Engineer: A tryptophan on one of the target's helices stands out at this site, beside a stretch of beta strands. The target is a bacterial DUF3291 domain-containing protein, and the binder is a nanobody.

Target sequence: MYVSVTGLKPKGFMGWIRFWVLTIPASRHAQNAEGVLLCAFTSRHHVQHTLTVWQSKDHMLAYRSSPNHVRAMQHFSKIGSGKVYGYETNAMPDWDEALAAWDQHGQEH

Starting nanobody: DVQLVESGGGLVQAGGSLRLSCAASGFTDSILLMYWGRQAPGKGREWVSGIIMPGGRKAYASSVKGRFTISRDNAKNTLYLQMNNLKPEDTALYYCARIDEGPPFNFVQYWGQGTQVTVSS

A model of the two together, with the target as the first chain:
């Protein structure tokens, strides 16, 4: 399995509103993607996190390069800055594990 | 008040079959994922199979694909794992788990105590 963790800090109150307007339809697209096992969200210390779990890294990469995802990322990039981290695992992660990895190893976008 | 109870484990010879059951009770939230995991003696936890909601798509770890079949009975709120052509390497504590959509901005994971499966050579 492959885990992808993102964190985005929306700019201001309007950024926060726009984040949720974009996230609801994006989550539906992610949950229907080939090979996805989980798509979940949390907010921690004013950072909006997305956790996706995939059967393989190849499934995640195919989703990430899809037209729907590319279009969604263009909109998200206008509302804030963030980091992304991915890793291989044999077990379903919890939030504490995934966010610790993201915080320590995450790469800027 | 939420509970996951596994049953159906036991001792079986290599090549044999077992059917695991997981009865769920007390849950009120929407389901994101229902799955089976396992933990062999002295090893970490391992994903086995899951049903992804919505849509009910089924997924399997490569080590069990073609031998194990996951299913759900919504009326009985029960998750099943049919395990065929069992191998000694399948020996583990098998646990049922589910991830629910919790309060806004969170998910909640639950798992049961597990049921032992032992495959003799």
């Amino acid at each position: 399995m492959y885990v992808s963790v993102t964190g985005l800090k929306p700019k201001g109150f309007m950024g926060w509103i726009r984040f949720w307007v974009l996230t609801i339809p994006a989550s539906r697209h992610a949950q229907n993607a080939e090979g996805v096992l989980l798509c979940a969200f949390t907010s921690r210390h004013h950072v909006q996190h997305t956790l996706t779990v995939w059967q393989s890294k190849d499934h995640m990469l195919a989703y990430r390069s899809s037209p729907n995802h590319v279009r969604a990322m263009q909109h998200f990039s206008k509302i804030g800055s963030g980091k992304v981290y991915g890793y291989e695992t044999n077990a379903m992660p919890d939030w504490d594990e995934a966010l610790a990895a993201w915080d320590q190893h995450g790469q800027e976008h | 008040d939420v509970q996951l109870v596994e049953s159906g484990g036991g001792l079986v010879q290599a090549g044999g079959s077992l059917r695991l059951s997981c009865a769920a009770s007390g849950f009120t939230d929407s389901i994101l994922l229902m799955y089976w995991g396992r933990q062999a003696p002295g090893k970490g936890r391992e994903w086995v199979s899951g049903i992804i909601m919505p849509g009910g798509r089924k997924a399997y770890a490569s080590s069990v694909k073609g031998r194990f079949t996951i299913s759900r009975d919504n009326a009985k709120n029960t998750l099943y794992l049919q395990m065929n052509n069992l191998k000694p390497e399948d020996t583990a504590l098998y646990y049922c788990a589910r991830i629910d959509e919790g309060p806004p901005f969170n998910f909640v994971q639950y798992w049961g105590q597990g049921t032992q499966v032992t495959v003799s050579s």

Analyst: That tryptophan is target W20, numbering sequentially along each chain rather than by an antibody scheme. The structures here are computed, so every effect on binding is a prediction, not a measurement. Each mutant is made from the working design, the best binder so far, and compared with it.

Engineer: How's predicted binding affected by Y35N/F107V?

Analyst: Very negatively. In the starting binder, Y35 in CDR1 rests against target M92, and F107 in CDR3 against target A40, L51 and W95. The mutant has no reliable bound arrangement. Replacing both rings with smaller side chains probably removes hydrophobic packing, though their shares can't be separated.

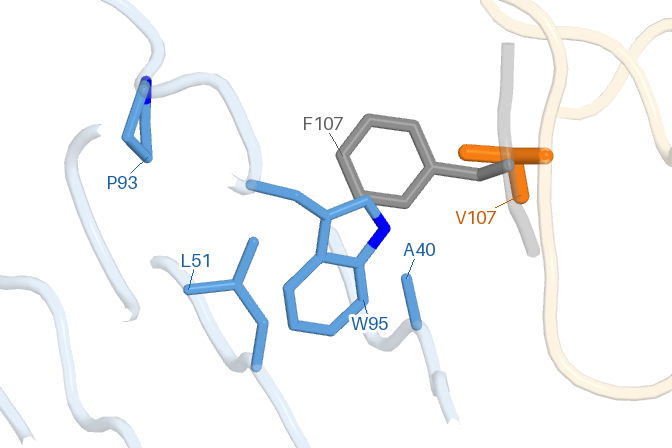
F107V laid onto the earlier pose near target A40, L51 and W95, with the old side chain gray, the new one orange and target residues blue. Only one of the repeated predictions is pictured each time, with dashes for its possible hydrogen bonds; the discussion ignores those that don't recur across predictions.

Engineer: Weaker or stronger: the binder with I52Y/F105T?

Analyst: Much weaker, by prediction. Binder I52 in CDR2 originally touches target L37, and F105 in CDR3 meets target W20. The mutant can't be placed with confidence, so I can only infer that tyrosine crowds one spot or threonine covers too little of the other.

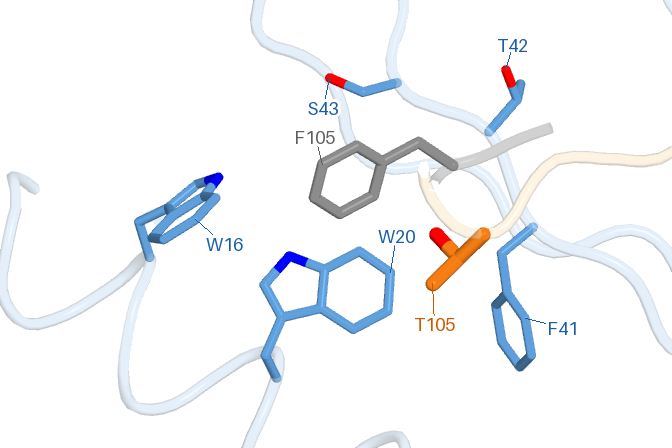
F105T laid onto the earlier pose, near target W20, F41 and T42.

Engineer: In which direction does R57W/Q109W push binding?

Analyst: Sharply downward, in the prediction. Binder R57 in CDR2 hydrogen-bonds to the backbone of target Q31 and V36, while Q109 in CDR3 only grazes target M92 and P93. No convincing complex emerges with the tryptophans, which may be too bulky and lack arginine's flexible reach.

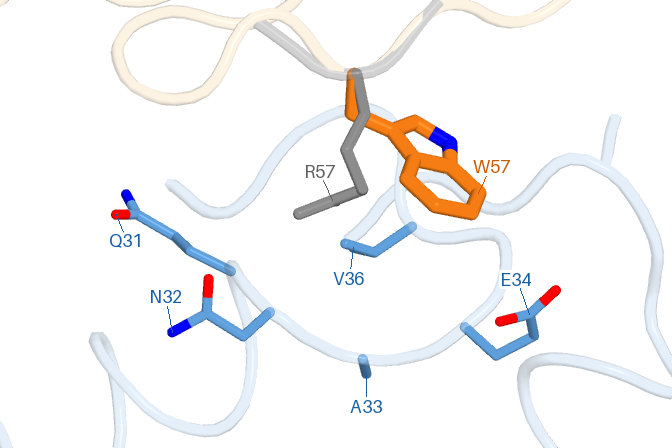
R57W laid onto the earlier pose, near target Q31, A33 and V36.

Engineer: Does I99R/N106D weaken binding?

Analyst: No, predicted binding looks unaffected. In CDR3, R99 retains isoleucine's packing against target L38 and M92 and adds a hydrogen bond to the target's P93 backbone. Binder D106 keeps the backbone bond to target F41 and bonds to target T42 and W95. Perhaps offsetting this, binder R57 loses target Q31 and binder F107 loses target L51. Neither change is kept.

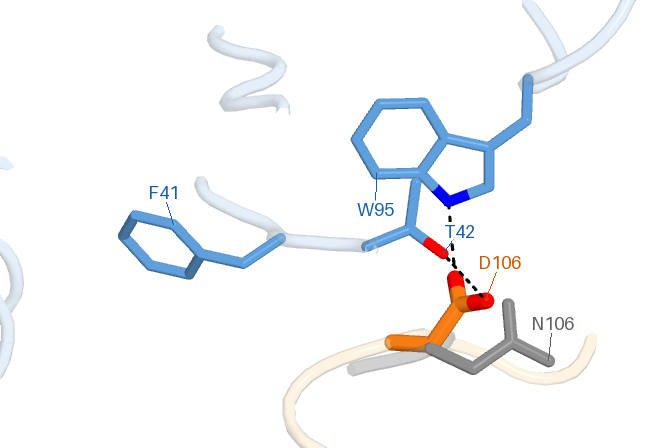
N106D with target F41, T42 and W95.

Engineer: Does R57W/F107R make the binder–target association less stable?

Analyst: Yes, the modelled association becomes far less stable. The changes remove the arginine bonding to target Q31 and V36 and the ring lying against target A40, L51 and W95, leaving no dependable pose. A charge probably suits that greasy patch poorly, though either change could be responsible.

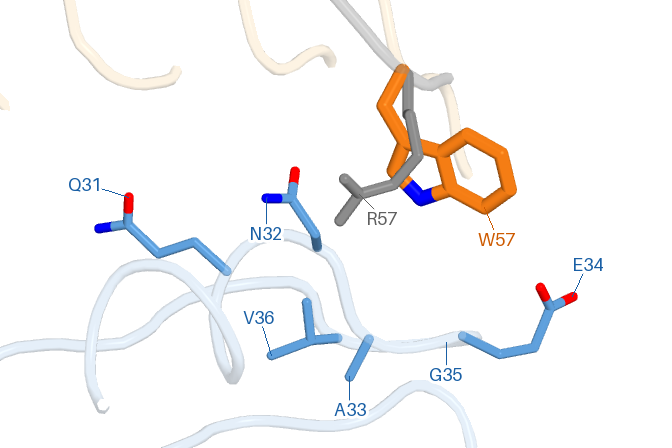
R57W laid onto the earlier pose, beside target Q31 through V36.

Engineer: How's binding affected by E101R/F105L?

Analyst: Very positively, by prediction, and this becomes the working design. In CDR3, E101 has no lasting contact, whereas R101 brushes target Q31, C39 and A40. Binder L105 keeps phenylalanine's contact with target W20 and adds packing and a backbone hydrogen bond with target F41. Binder P104, N106 and F107 gain contacts with target W20, T42 and L38 respectively, although binder R57 loses its bond to target Q31. The pair seems to seat the whole loop more closely.

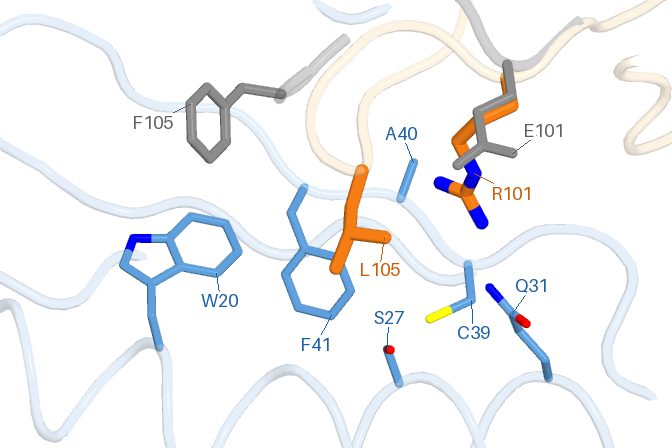
F105L and E101R near target W20, Q31, C39 and F41, with the old binder laid onto the new pose.

Engineer: Is the binder weaker or stronger with R57M/N106W?

Analyst: Far weaker, as computed. In the working design, R57 bonds to the backbone of target V36, and N106 to target F41, T42 and W95. The mutant finds no trustworthy placement. Methionine can't donate arginine's hydrogen bonds, and tryptophan may not fit where asparagine does.

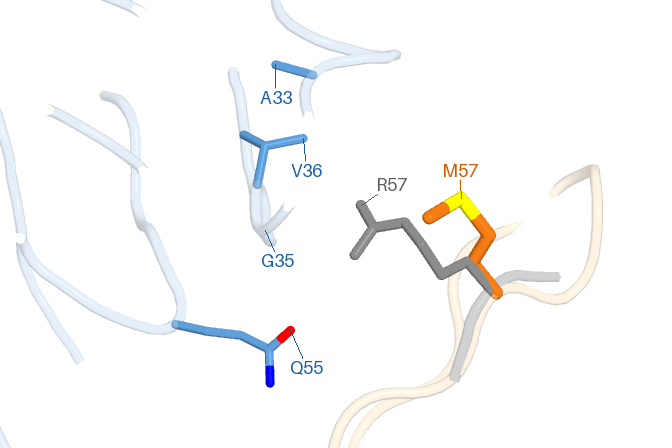
R57M laid onto the earlier pose, near target A33, G35 and V36.

Engineer: Which way does R101M/L105P push binding?

Analyst: Steeply downward, in the prediction. Binder M101 loses arginine's light contacts. P105 gives up leucine's packing against target W20 and F41, and its backbone bonds to target T42 instead of F41. Binder P104 also leaves W20. Proline has no backbone NH and restricts the chain, which may distort the loop.

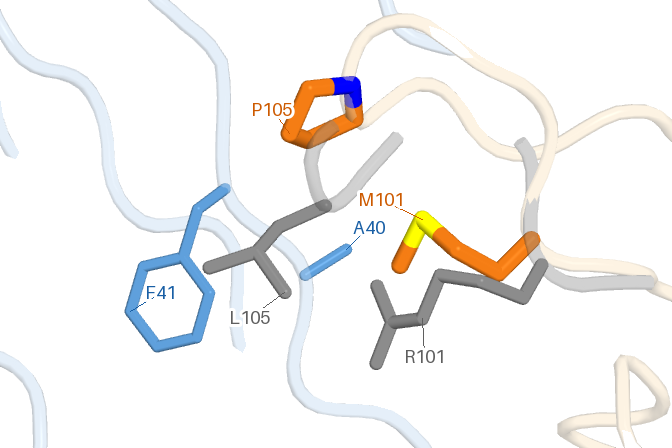
L105P and R101M near target A40 and F41, with the old binder laid onto the new pose.

Engineer: Does I52V/L105G weaken binding?

Analyst: Yes, predicted binding falls a long way. Binder V52 still meets target L37, but G105 only skims target F41 and T42, without leucine's packing or backbone bond. Binder P104 loses target W20 and binder N106 loses target T42, while binder R57 picks up target G35. The lost contacts point toward the glycine.

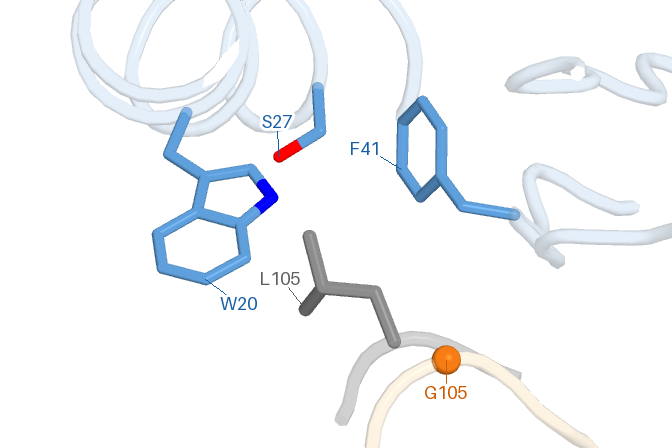
L105G with target W20, S27 and F41.

Engineer: Does I52V/G56D make the association less stable?

Analyst: No, it is predicted to become more stable, and both CDR2 changes join the working design. Valine touches target L37 as isoleucine does, and binder position 56 has no steady contact before or after. Binder R57 trades its bond to the backbone of target V36 for bonds to target Q31 and A33, so the benefit may be indirect. This also suggests that glycine is the trouble in I52V/L105G.

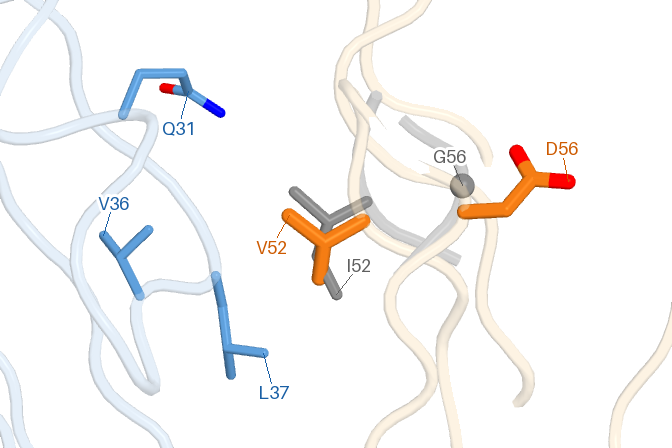
I52V and G56D with target Q31, V36 and L37.

Engineer: How does L32N/F107L affect binding?

Analyst: Very negatively, as modelled. Binder position 32, in CDR1, touches the target only lightly either way. L107 keeps target L38, A40 and W95 but loses L51, so it may underfill the patch. Binder L33 gains packing against target M92, but binder M53, R57 and R101 lose hydrogen bonds to target Q31, A33 and C39 respectively.

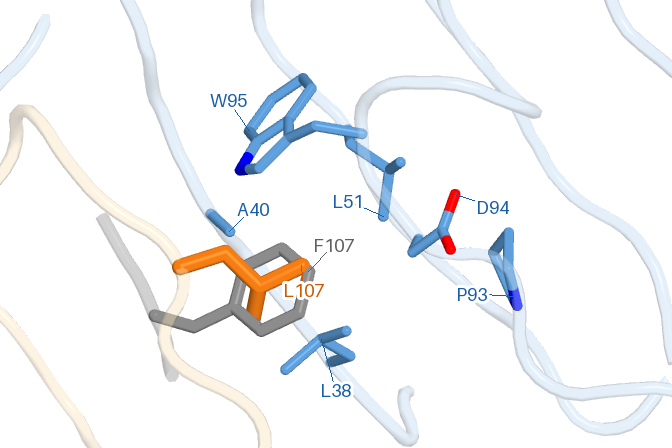
F107L with target L38, A40, L51 and W95.

Engineer: Weaker or stronger with L105F/N106G?

Analyst: Weaker, by prediction. Binder F105 preserves leucine's contacts and adds target I24, but binder P104 comes off target W20. G106 keeps the backbone bond to target F41 while losing asparagine's bonds to target T42 and W95 and its packing against W95. Those losses plausibly outweigh anything the larger ring offers.

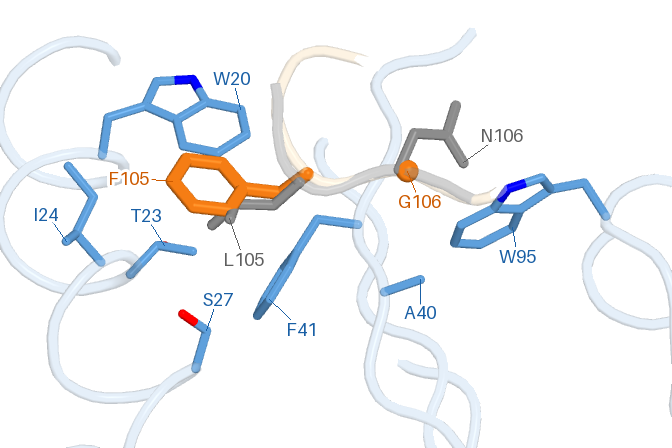
L105F and N106G with target W20, I24, F41 and W95.

Engineer: In which direction does R101A/L105G move binding?

Analyst: Far downward, as computed. Alanine can't make arginine's bond to the backbone of target C39, and glycine retains only a faint touch on target F41. Binder M53 and P104 lose target Q31 and W20 respectively. New packing by binder L32 and L33 against target L38 and M92 apparently can't compensate.

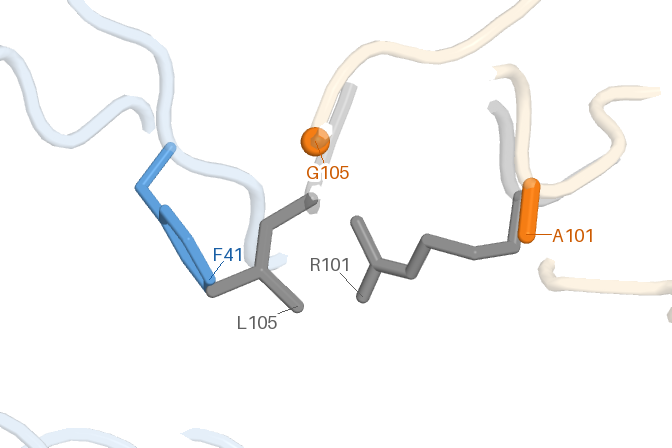
L105G and R101A near target F41, with the old binder laid onto the new pose.

Engineer: Does L105R/F107Y weaken binding?

Analyst: Yes, the predicted loss is large. Binder Y107 retains phenylalanine's packing and adds a bond to the backbone of target P93, but R105 hardly reaches target W20 and F41. Binder M53 and R101 lose their hydrogen bonds, and R57 swaps target A33 for V36. Arginine may replace leucine's nonpolar surface poorly, although that doesn't clear the tyrosine.

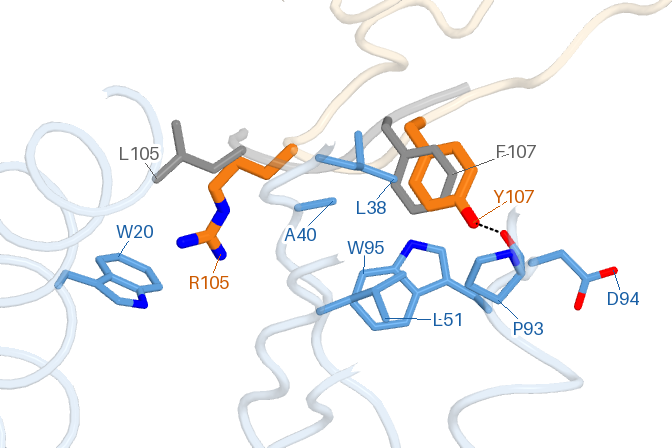
F107Y and L105R with target W20, L51, P93 and W95.

Engineer: Does K58P/P104F destabilize the association?

Analyst: No, the modelled association becomes more stable, and both changes are carried forward. Binder position 58, in CDR2, makes no persistent contact as lysine or proline. In CDR3, P104 lies against target W20, whereas F104 merely brushes target W20 and F41. The contacts don't explain this gain.

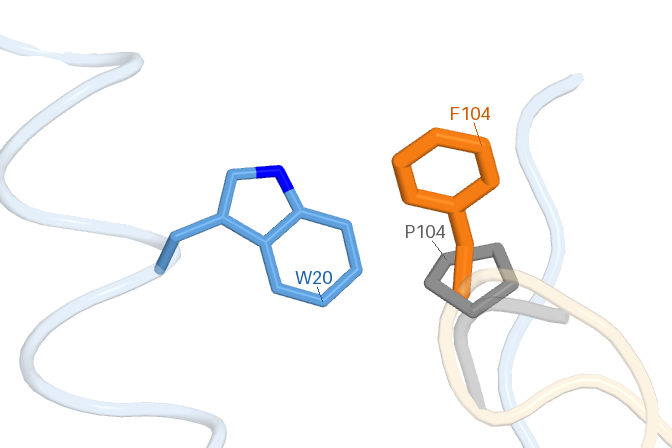
P104F with target W20.

Engineer: How's binding affected by R101A/L105G in this new working design?

Analyst: Very negatively again, by prediction. Binder A101 loses the bond to target C39, and binder M53 the bond to target Q31. This time G105 keeps the backbone bond to target F41, yet leucine's packing against target W20 and F41 is gone. Backbone pairing alone appears insufficient.

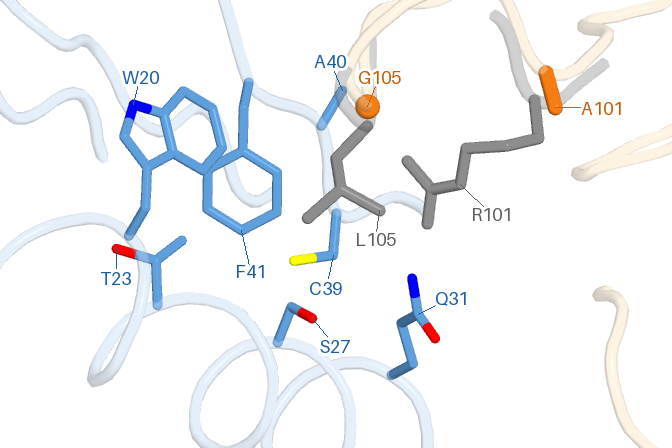
L105G and R101A with target W20, Q31, C39 and F41.

Engineer: Weaker or stronger: the binder with R57Y/N106Y?

Analyst: Much weaker, in the prediction. Beforehand, binder R57 bonds to the backbone of target Q31, and binder N106 to target T42 and W95. With the tyrosines, no bound arrangement is credible. Bulky rings may be unable to reproduce the geometry of those polar contacts.

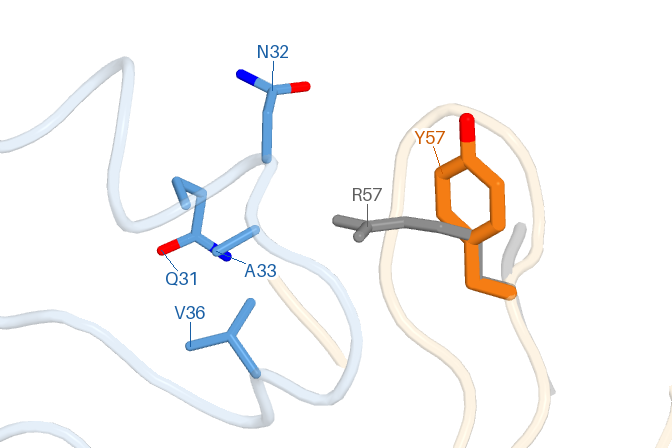
R57Y laid onto the earlier pose, near target Q31, N32, A33 and V36.

Engineer: Where does M53Y/A59N push binding?

Analyst: Nowhere; predicted binding stays about level. In CDR2, position 53 bonds to target Q31 through its own backbone, which may be why tyrosine serves too. Binder N59 keeps alanine's contact with target Q55 and adds target L37. Binder L32, R57 and F104 also gain packing, with no clear net benefit, so the working design stands.

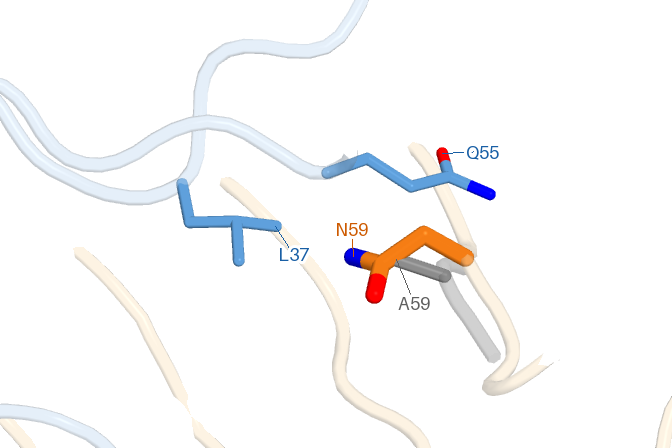
A59N with target L37 and Q55.

Engineer: Does V52N/L105H weaken binding?

Analyst: Yes, greatly, as modelled. Binder N52 loses valine's contact with target L37, and H105 holds target F41 but loses W20. Binder W47 also comes off target M92, and binder M53 and R101 lose their hydrogen bonds. Both changes put polar groups where nonpolar ones seem preferred.

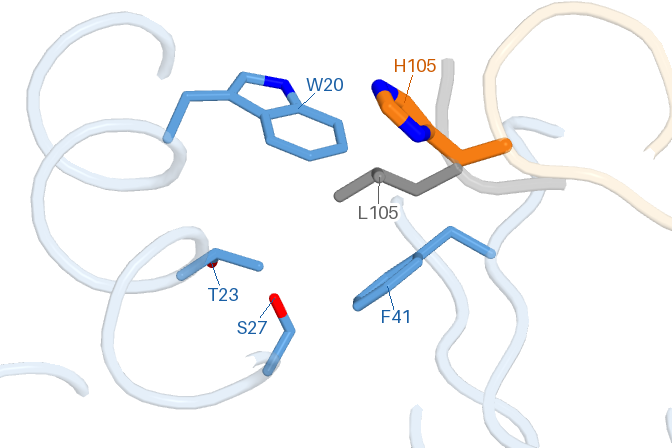
L105H with target W20, T23, S27 and F41.

Engineer: Which design is best overall?

Analyst: The one carrying I52V/G56D/K58P/E101R/P104F/F105L. It is predicted to bind far better than the start, with a confidently modelled interface.

Its sequence: DVQLVESGGGLVQAGGSLRLSCAASGFTDSILLMYWGRQAPGKGREWVSGIVMPGDRPAYASSVKGRFTISRDNAKNTLYLQMNNLKPEDTALYYCARIDRGPFLNFVQYWGQGTQVTVSS

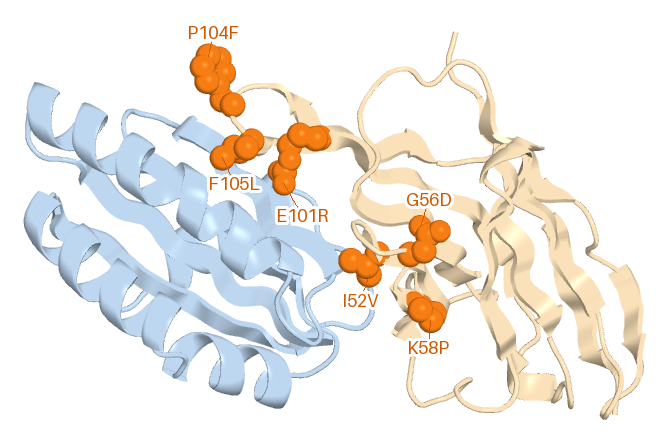
The whole final complex, with the target pale blue, the binder pale orange and side chains that differ from the start as orange spheres.

Engineer: So what does this target want from a binder?

Analyst: The predictions favor hydrophobic packing bordered by hydrogen bonds, though the changes come in pairs, so single-position preferences are inferences. In CDR3, they favor leucine at 105 against target W20 and F41, and phenylalanine at 107 against target L38, A40, L51 and W95. Alongside, arginine at 101 reaches the backbone of target C39, and a small polar residue at 106, asparagine or possibly aspartate, bonds to target T42 and W95.

In CDR2, they favor a branched nonpolar residue at 52 against target L37, and arginine at 57 for the target backbone around Q31. Binder Y35, I99 and framework W47 supply packing around target M92. Binder D56, P58 and F104 accompany predicted gains without an evident contact role.

Designs fare worse in the predictions when they include glycine, proline or polar residues at binder position 105, smaller or charged residues at 107, aromatics or glycine at 106, or the loss of arginine at 57 or 101.